The starting design is a 93-residue minibinder that rests mainly its third and fourth helices against the strands and loops of its target, a DUF6156 family protein from Methylovulum.

Target: MNDKPLMNDTTARYFLSYSSVKLPLKLVNEITEADLNYRNFYYRGYYDAAGQLLHCQKIVYNEEASEHHYRYDENGMLVWAQISEDDEVREIDL

Starting design: SEELRIAKARLMAALAELLSKYDDEKVDQVAKEIFGILVNGGSLEEIYQAADQVDSLIDEFKDEDPELASSLKKVLNRLVDYYEAAHQYEASQ

Here is the predicted structure of the unmutated complex.
């Protein structure tokens, strides 16, 4: 059985940075899609209906530099992460 | 800050790897400039300008030396991380 990530097809949100090295990343300094034309680097994040970050990408000069995927249990606790960076993929079970 | 220290260390490692594999005058010049920023504590503007220079080199090499361009992209990614960590540090002061 293929375990598909739980994704709500919601509008992407855009951010200038994140505030912590802990997982899941906390994206901060939200900007509008119109502001992207003036930025060489930013983050694109997708959230579920409960406000949990499901997936995010670091965009550097119009290319994806890294990508994070997250899964949560019923209590909202992070239980799995996948980090793609430098052509490497790492999985973390919590 | 711990985030700034980590970002600096990762950038230093990417630069060292780049220089261990490639011998190019333009690459050496940009790497020296970034090392100077890291040692002396460059401004956000200096870090941003270094990122622009690395991106220009990526564009220059992407068709001629894709492996070098890929190594430069890793450096660019680490430099952006350093920029963000430095920005957060300044905001906390």
């Amino acid at each position: 059985m293929n375990d598909k990530p739980l994704m709500n097809d919601t509008t992407a949100r855009y951010f200038l940075s994140y505030s912590s090295v802990k997982l899941p990343l906390k994206l901060v300094n939200e900007i509008t899609e119109a502001d992207l034309n003036y930025r060489n680097f930013y983050y694109r994040g997708y959230y579920d209906a409960a406000g949990q970050l499901l997936h995010c990408q670091k965009i550097v000069y119009n290319e994806e530099a890294s990508e994070h995927h997250y899964r949560y249990d019923e209590n909202g606790m992070l239980v799995w992460a996948q980090i793609s960076e430098d052509d490497e993929v790492r999985e973390i079970d919590l | 800050s711990e985030e700034l220290r980590i970002a600096k260390a990762r950038l230093m490692a990417a630069l060292a790897e780049l220089l261990s594999k490639y011998d190019d005058e333009k690459v050496d010049q940009v790497a020296k400039e970034i090392f100077g920023i890291l040692v002396n504590g460059g401004s956000l503007e200096e870090i941003y300008q270094a990122a622009d220079q690395v991106d220009s080199l990526i564009d220059e090499f992407k068709d001629e030396d894709p492996e070098l361009a890929s190594s430069l992209k890793k450096v660019l990614n680490r430099l952006v991380d350093y920029y963000e960590a430095a920005h957060q540090y300044e905001a906390s002061q």

The binder's Tyr48, Leu76, Val80 and Tyr83 cover a patch formed by the target's Phe41, Val60 and Tyr61. Nearby, the binder's Lys73, Arg78 and Asp81 pair with oppositely charged target side chains, while the end of helix 4 reaches the target loop around Tyr18. All structures here are computed, and each change in binding reflects how a model rates the predicted interface, not a measurement. Each round alters the parent sequence, the best design up to that point.

Q: What does p.Asn77Ala do in round 1?

A: The modelled interaction gets weaker. Asn77, on the binder's helix 4, hydrogen-bonds to the target's Lys58 and Glu85 and packs against its Ala65. Alanine only grazes Ala65, and having no polar group to offer the two charged residues probably explains the loss.

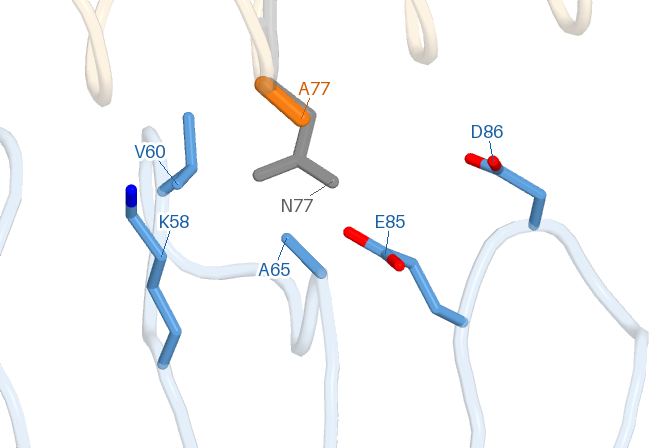
The p.Asn77Ala site near target Lys58, Ala65 and Glu85, with the old side chain gray, the new one orange and target residues blue. Only one of the repeated predictions is pictured each time, with dashes for its possible hydrogen bonds; only those that persist from model to model count as bonds in the text.

Q: How does p.Asp52Leu + p.Asn77Tyr fare in round 2?

A: The pair is predicted to be strongly deleterious. It removes the hydrogen bonds from the binder's Asp52, on helix 3, to target Asn40 and Tyr61, along with those of Asn77. The variant cannot be placed reliably on the target, and either replacement could be responsible.

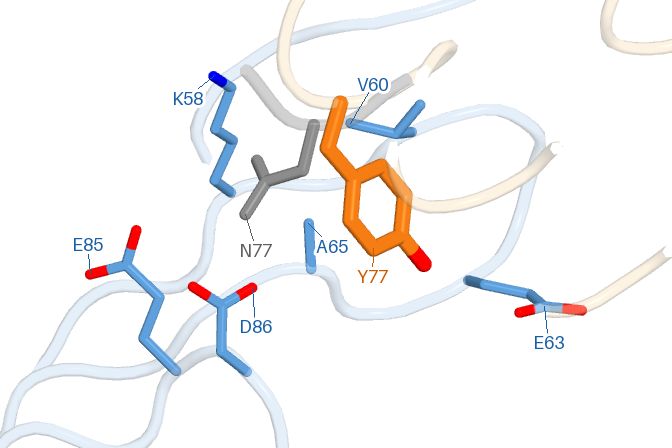
The p.Asn77Tyr replacement, with target Lys58, Ala65 and Glu85.

Q: Round 3 tries p.Tyr48Phe + p.Arg78Tyr. What happens?

A: The modelled interaction weakens, and the binder's position becomes uncertain. Phenylalanine lacks the hydroxyl with which Tyr48 can hydrogen-bond to target Asn40, and tyrosine lacks the charge that ties Arg78 to target Glu85 and Asp86. Their effects cannot be separated.

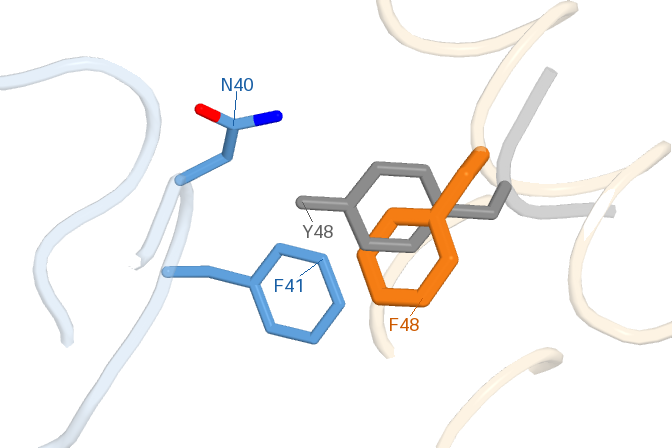
The p.Tyr48Phe replacement beside target Asn40 and Phe41.

Q: What comes of p.Asp55Glu in round 4?

A: It is predicted to be neutral. Both side chains lie against the target's Tyr61 from helix 3, so the extra methylene preserves charge and contact alike. The parent sequence stays.

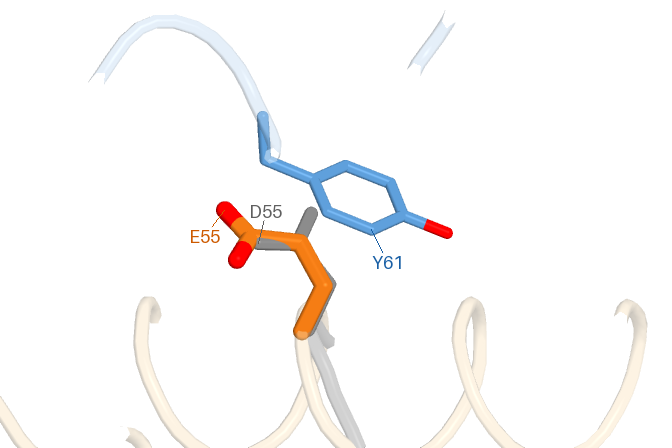
The p.Asp55Glu replacement next to target Tyr61.

Q: And p.Gln88Ala in round 5?

A: The modelled interaction is essentially unchanged. Gln88, late in helix 4, hydrogen-bonds to the backbone of target Tyr18, whereas alanine makes no lasting contact. That bond apparently contributes little, and the replacement is not kept.

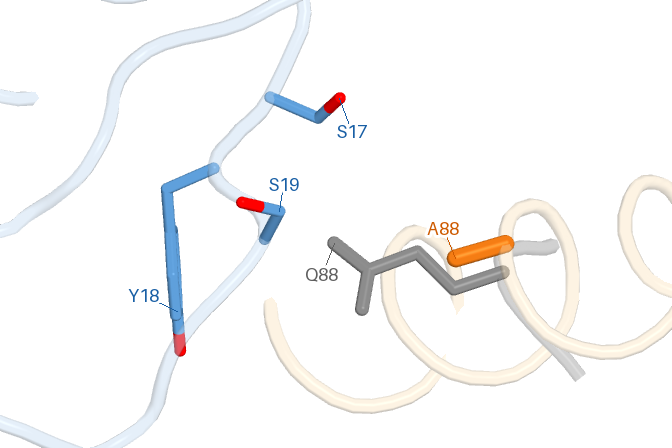
The p.Gln88Ala replacement by target Ser17, Tyr18 and Ser19.

Q: What follows from p.Tyr48Lys + p.Ala51Val in round 6?

A: Together they are predicted to be deleterious. The binder loses the ring that lies on target Asn40 and Phe41, and gains a branched side chain where Ala51 just brushes target Tyr61. Either could disturb the fit of helix 3, but no dependable pose emerges to show which.

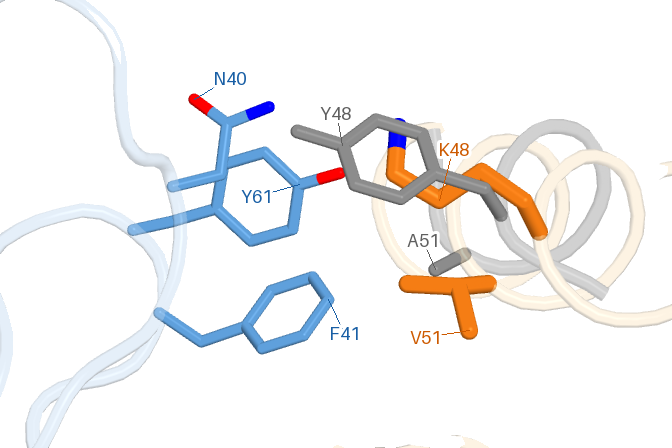
The p.Tyr48Lys + p.Ala51Val replacements, with target Asn40, Phe41 and Tyr61.

Q: What does p.Ser70Lys do in round 7?

A: The modelled interaction gets stronger. Ser70 on helix 4 has no regular partner, but the longer, positive lysine reaches the target's Asp87 and forms a salt bridge, the likely source of the gain. Lys70 enters the parent sequence.

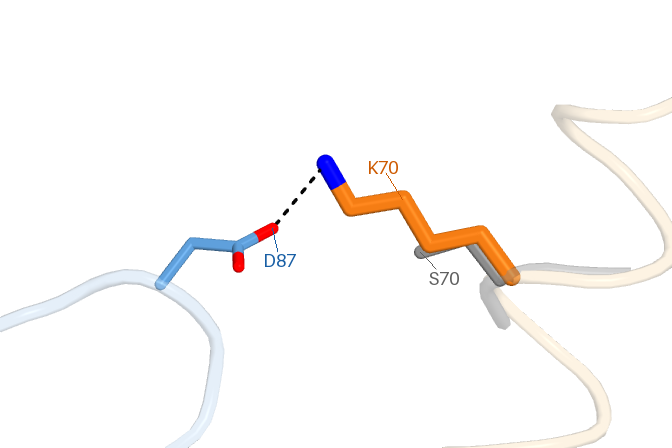
The p.Ser70Lys replacement and target Asp87.

Q: How does p.Gln88His fare in round 8?

A: It is predicted to be highly beneficial and is carried forward. Histidine keeps the hydrogen bond to the backbone of target Tyr18 and adds packing against Tyr18 and Ser19. The binder's Glu84 also gains contacts with target Ser17 and Tyr18, though Asn77 loses a backbone hydrogen bond to target Lys58. Since alanine here changed little, the ring's fit against the loop seems to be what counts.

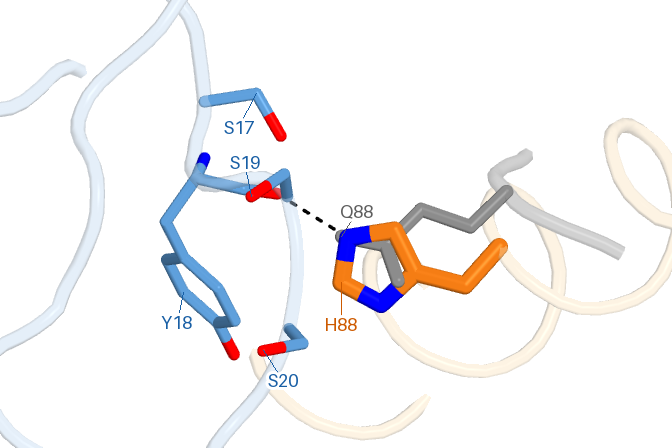
The p.Gln88His replacement with the target loop from Ser17 to Ser20.

Q: Round 9 tries p.Leu76Trp. What happens?

A: The modelled interaction gets much weaker. Leu76 on helix 4 sits against target Val60 and Tyr61, and tryptophan extends further, to Asn40 and Phe41. The binder's Tyr48 loses its hold on those same residues, suggesting that the large ring crowds out a useful neighbour.

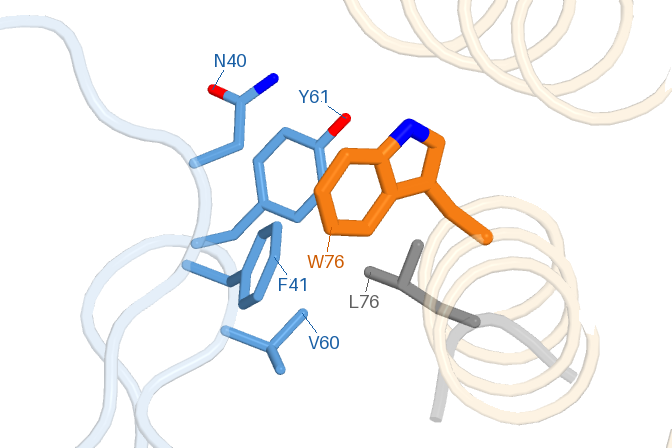
The p.Leu76Trp replacement among target Asn40, Phe41, Val60 and Tyr61.

Q: What comes of p.Arg78Gln in round 10?

A: A large drop in binding is predicted. The binder's Arg78 forms salt bridges with target Glu85 and Asp86, while the shorter, uncharged glutamine scarcely reaches Glu85. This acidic stretch appears to need a positive partner.

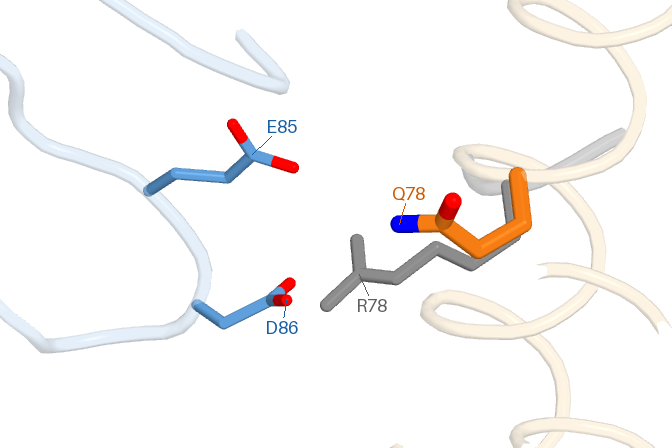
The p.Arg78Gln replacement opposite target Glu85 and Asp86.

Q: And p.Asp81Tyr in round 11?

A: This is predicted to be deleterious. Asp81 on helix 4 pairs with target Lys58, despite lying near the like-charged Glu85. Tyrosine only skims target Tyr18 and Lys58, and the binder's Asn77 and Arg78 lose their bonds to target Glu85. Binder Glu84 takes up a salt bridge to Lys58, but that seems not to make up for the disrupted network.

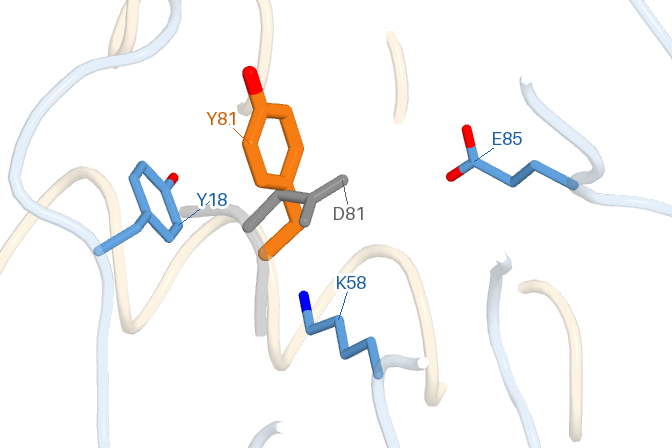
The p.Asp81Tyr replacement, with target Tyr18, Lys58 and Glu85.

Q: What does p.Lys73Glu + p.Asp81Leu do in round 12?

A: The modelled interaction becomes far weaker, with no trustworthy placement of the binder. Glutamate puts a negative charge where Lys73 paired with target Glu63, and leucine cannot reproduce the salt bridge from Asp81 to target Lys58. Both are plausible causes.

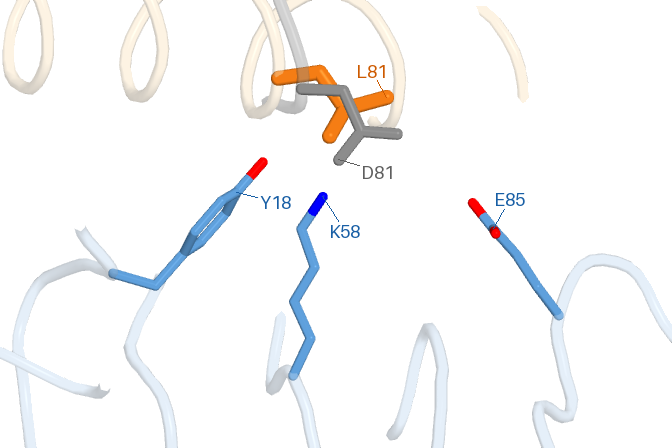
The p.Asp81Leu replacement near target Tyr18, Lys58 and Glu85.

Q: How does p.Tyr83Phe fare in round 13?

A: Predicted binding stays about level. Either ring rests on the target's Phe41 from helix 4, so the hydroxyl looks dispensable. The parent sequence retains Tyr83.

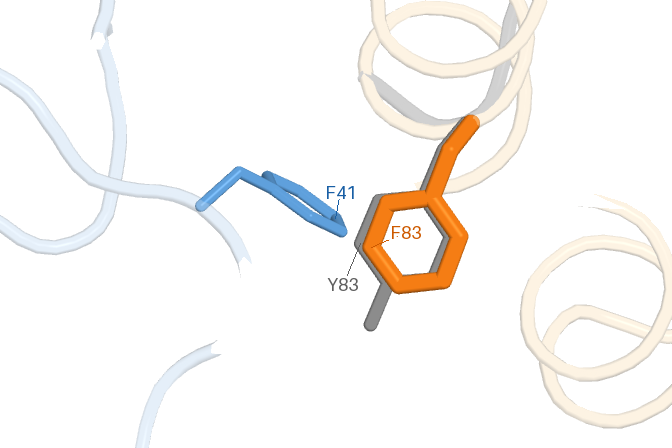
The p.Tyr83Phe replacement beside target Phe41.

Q: What follows from p.His88Glu in round 14?

A: It is predicted to be severely deleterious. Glutamate keeps neither the histidine's packing nor its bond to the backbone of target Tyr18. Further off, the binder's Asp52 and Asn77 lose hydrogen bonds, which suggests that the ring helps seat the whole binder.

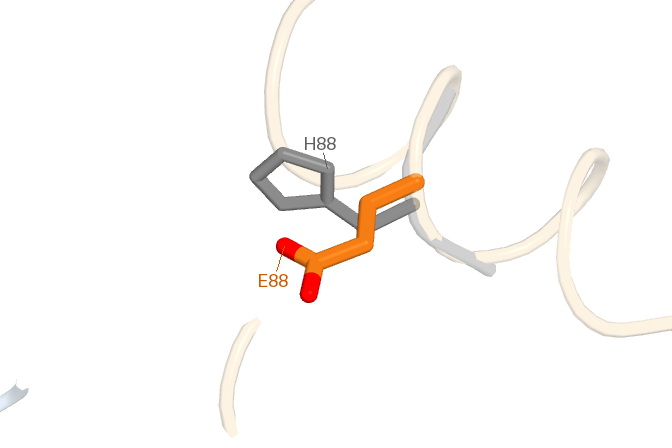
The p.His88Glu replacement, with the old binder laid onto the new pose and no target residue close enough to draw.

Q: Round 15 tries p.Ala51Met + p.Asp55Ser. What happens?

A: The modelled interaction strengthens, and both join the parent sequence. These helix 3 positions previously touched target Tyr61. Now Met51 lies against target Asn40 and Phe41, and Ser55 hydrogen-bonds to Asn40. The binder's Ile58 and Asp59 take over at Tyr61, while Asp52 loses its bonds there and Tyr48 its bond to Asn40. The helix seems to settle differently, and neither replacement can be credited alone.

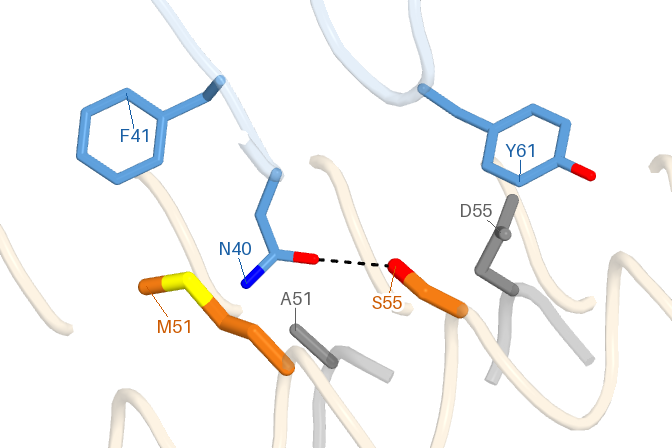
The p.Ala51Met + p.Asp55Ser replacements, with target Asn40, Phe41 and Tyr61.

Q: What comes of p.Glu84Leu in round 16?

A: The prediction is deleterious. Glu84 on helix 4 hydrogen-bonds to the target's Ser17 and Tyr43 as well as packing there. Leucine nestles against target Tyr18, Phe41 and Tyr43 but cannot accept hydrogen bonds, so even this aromatic corner seems to prefer a polar tip.

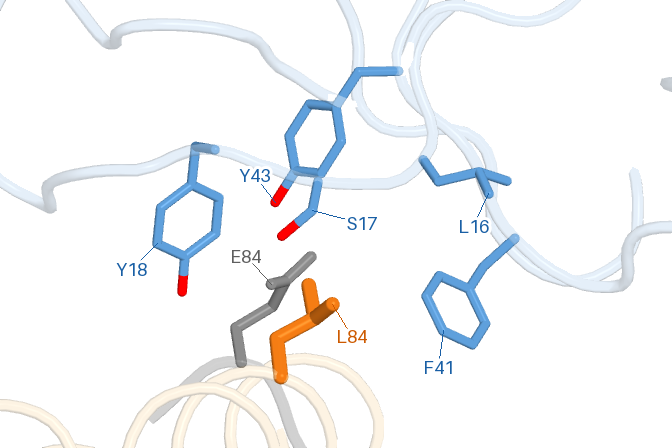
The p.Glu84Leu replacement among target Ser17, Tyr18, Phe41 and Tyr43.

Q: And p.Asp59His + p.Arg78His in round 17?

A: The modelled interaction weakens sharply. The binder's His59 gives up the aspartate's hydrogen bond and packing with target Tyr61. His78, shorter than arginine and mostly uncharged, makes a hydrogen bond to target Asp86 in place of a salt bridge. This fits round 10, although position 59 may share the blame.

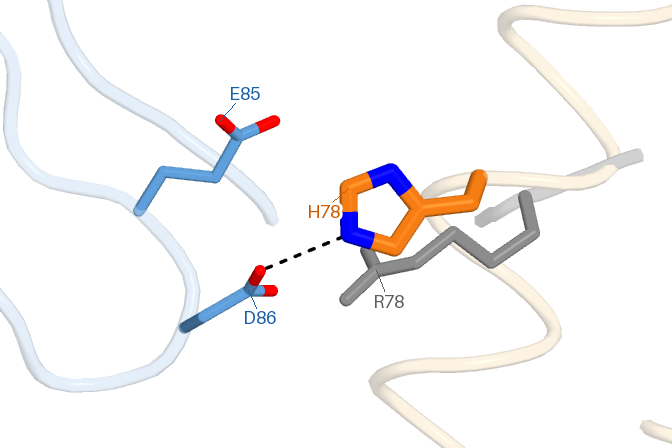
The p.Arg78His replacement opposite target Glu85 and Asp86.

Q: What does p.Lys73Asp do in round 18?

A: It is predicted to be strongly deleterious, leaving the binder without a well-defined pose. Lys73 on helix 4 lies along target Tyr61 and forms a salt bridge with Glu63. Aspartate is much shorter and probably repels Glu63, so charge reversal here could also account for round 12.

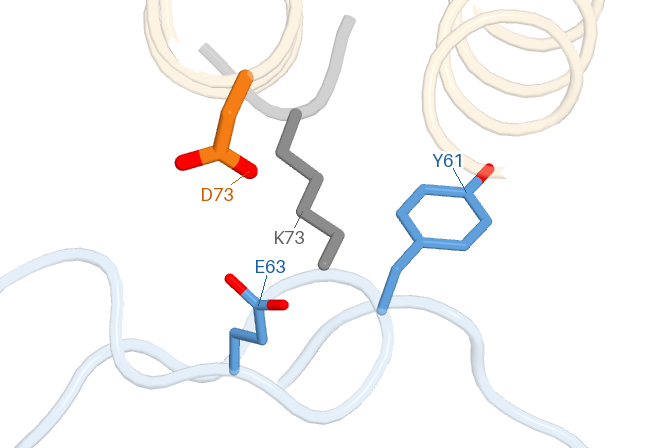
The p.Lys73Asp replacement near target Tyr61 and Glu63.

Q: Which design is best overall?

A: It is the parent sequence from round 15, carrying p.Ala51Met + p.Asp55Ser + p.Ser70Lys + p.Gln88His. Its modelled interaction is much stronger than the starting design's, and its interface is predicted with confidence, although the salt bridge from Lys70 is not among its steady contacts.

Final design: SEELRIAKARLMAALAELLSKYDDEKVDQVAKEIFGILVNGGSLEEIYQAMDQVSSLIDEFKDEDPELAKSLKKVLNRLVDYYEAAHHYEASQ

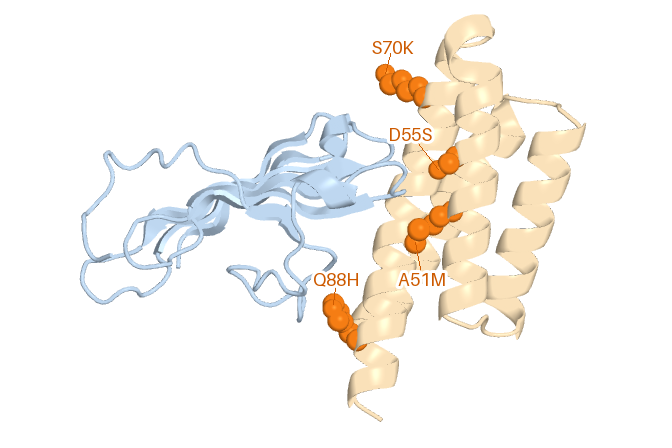
The whole final complex, with the target pale blue, the binder pale orange and side chains that differ from the start as orange spheres.

Q: What does this target want from a binder?

A: The predictions favor a helix 4 that complements the target's charges: Lys73 for target Glu63, Arg78 for target Glu85 and Asp86, and Asp81 for target Lys58, with a further lysine at 70 helping when introduced. They favor hydrogen-bonding side chains at binder positions 77 and 84, and a histidine at 88 that both bonds to and packs against the target's Tyr18 loop.

Over target Phe41 and Val60, the favored binder has moderately sized nonpolar residues, Leu76 and Val80, flanked by Tyr48 and either tyrosine or phenylalanine at 83. On helix 3, Met51 and Ser55 are favored as a pair facing target Asn40.

The things to avoid are an acid at binder position 73 or 88, loss of the positive charge at 78, an oversized ring at 76, and trading the polar groups at 77, 81 or 84 for hydrophobic ones.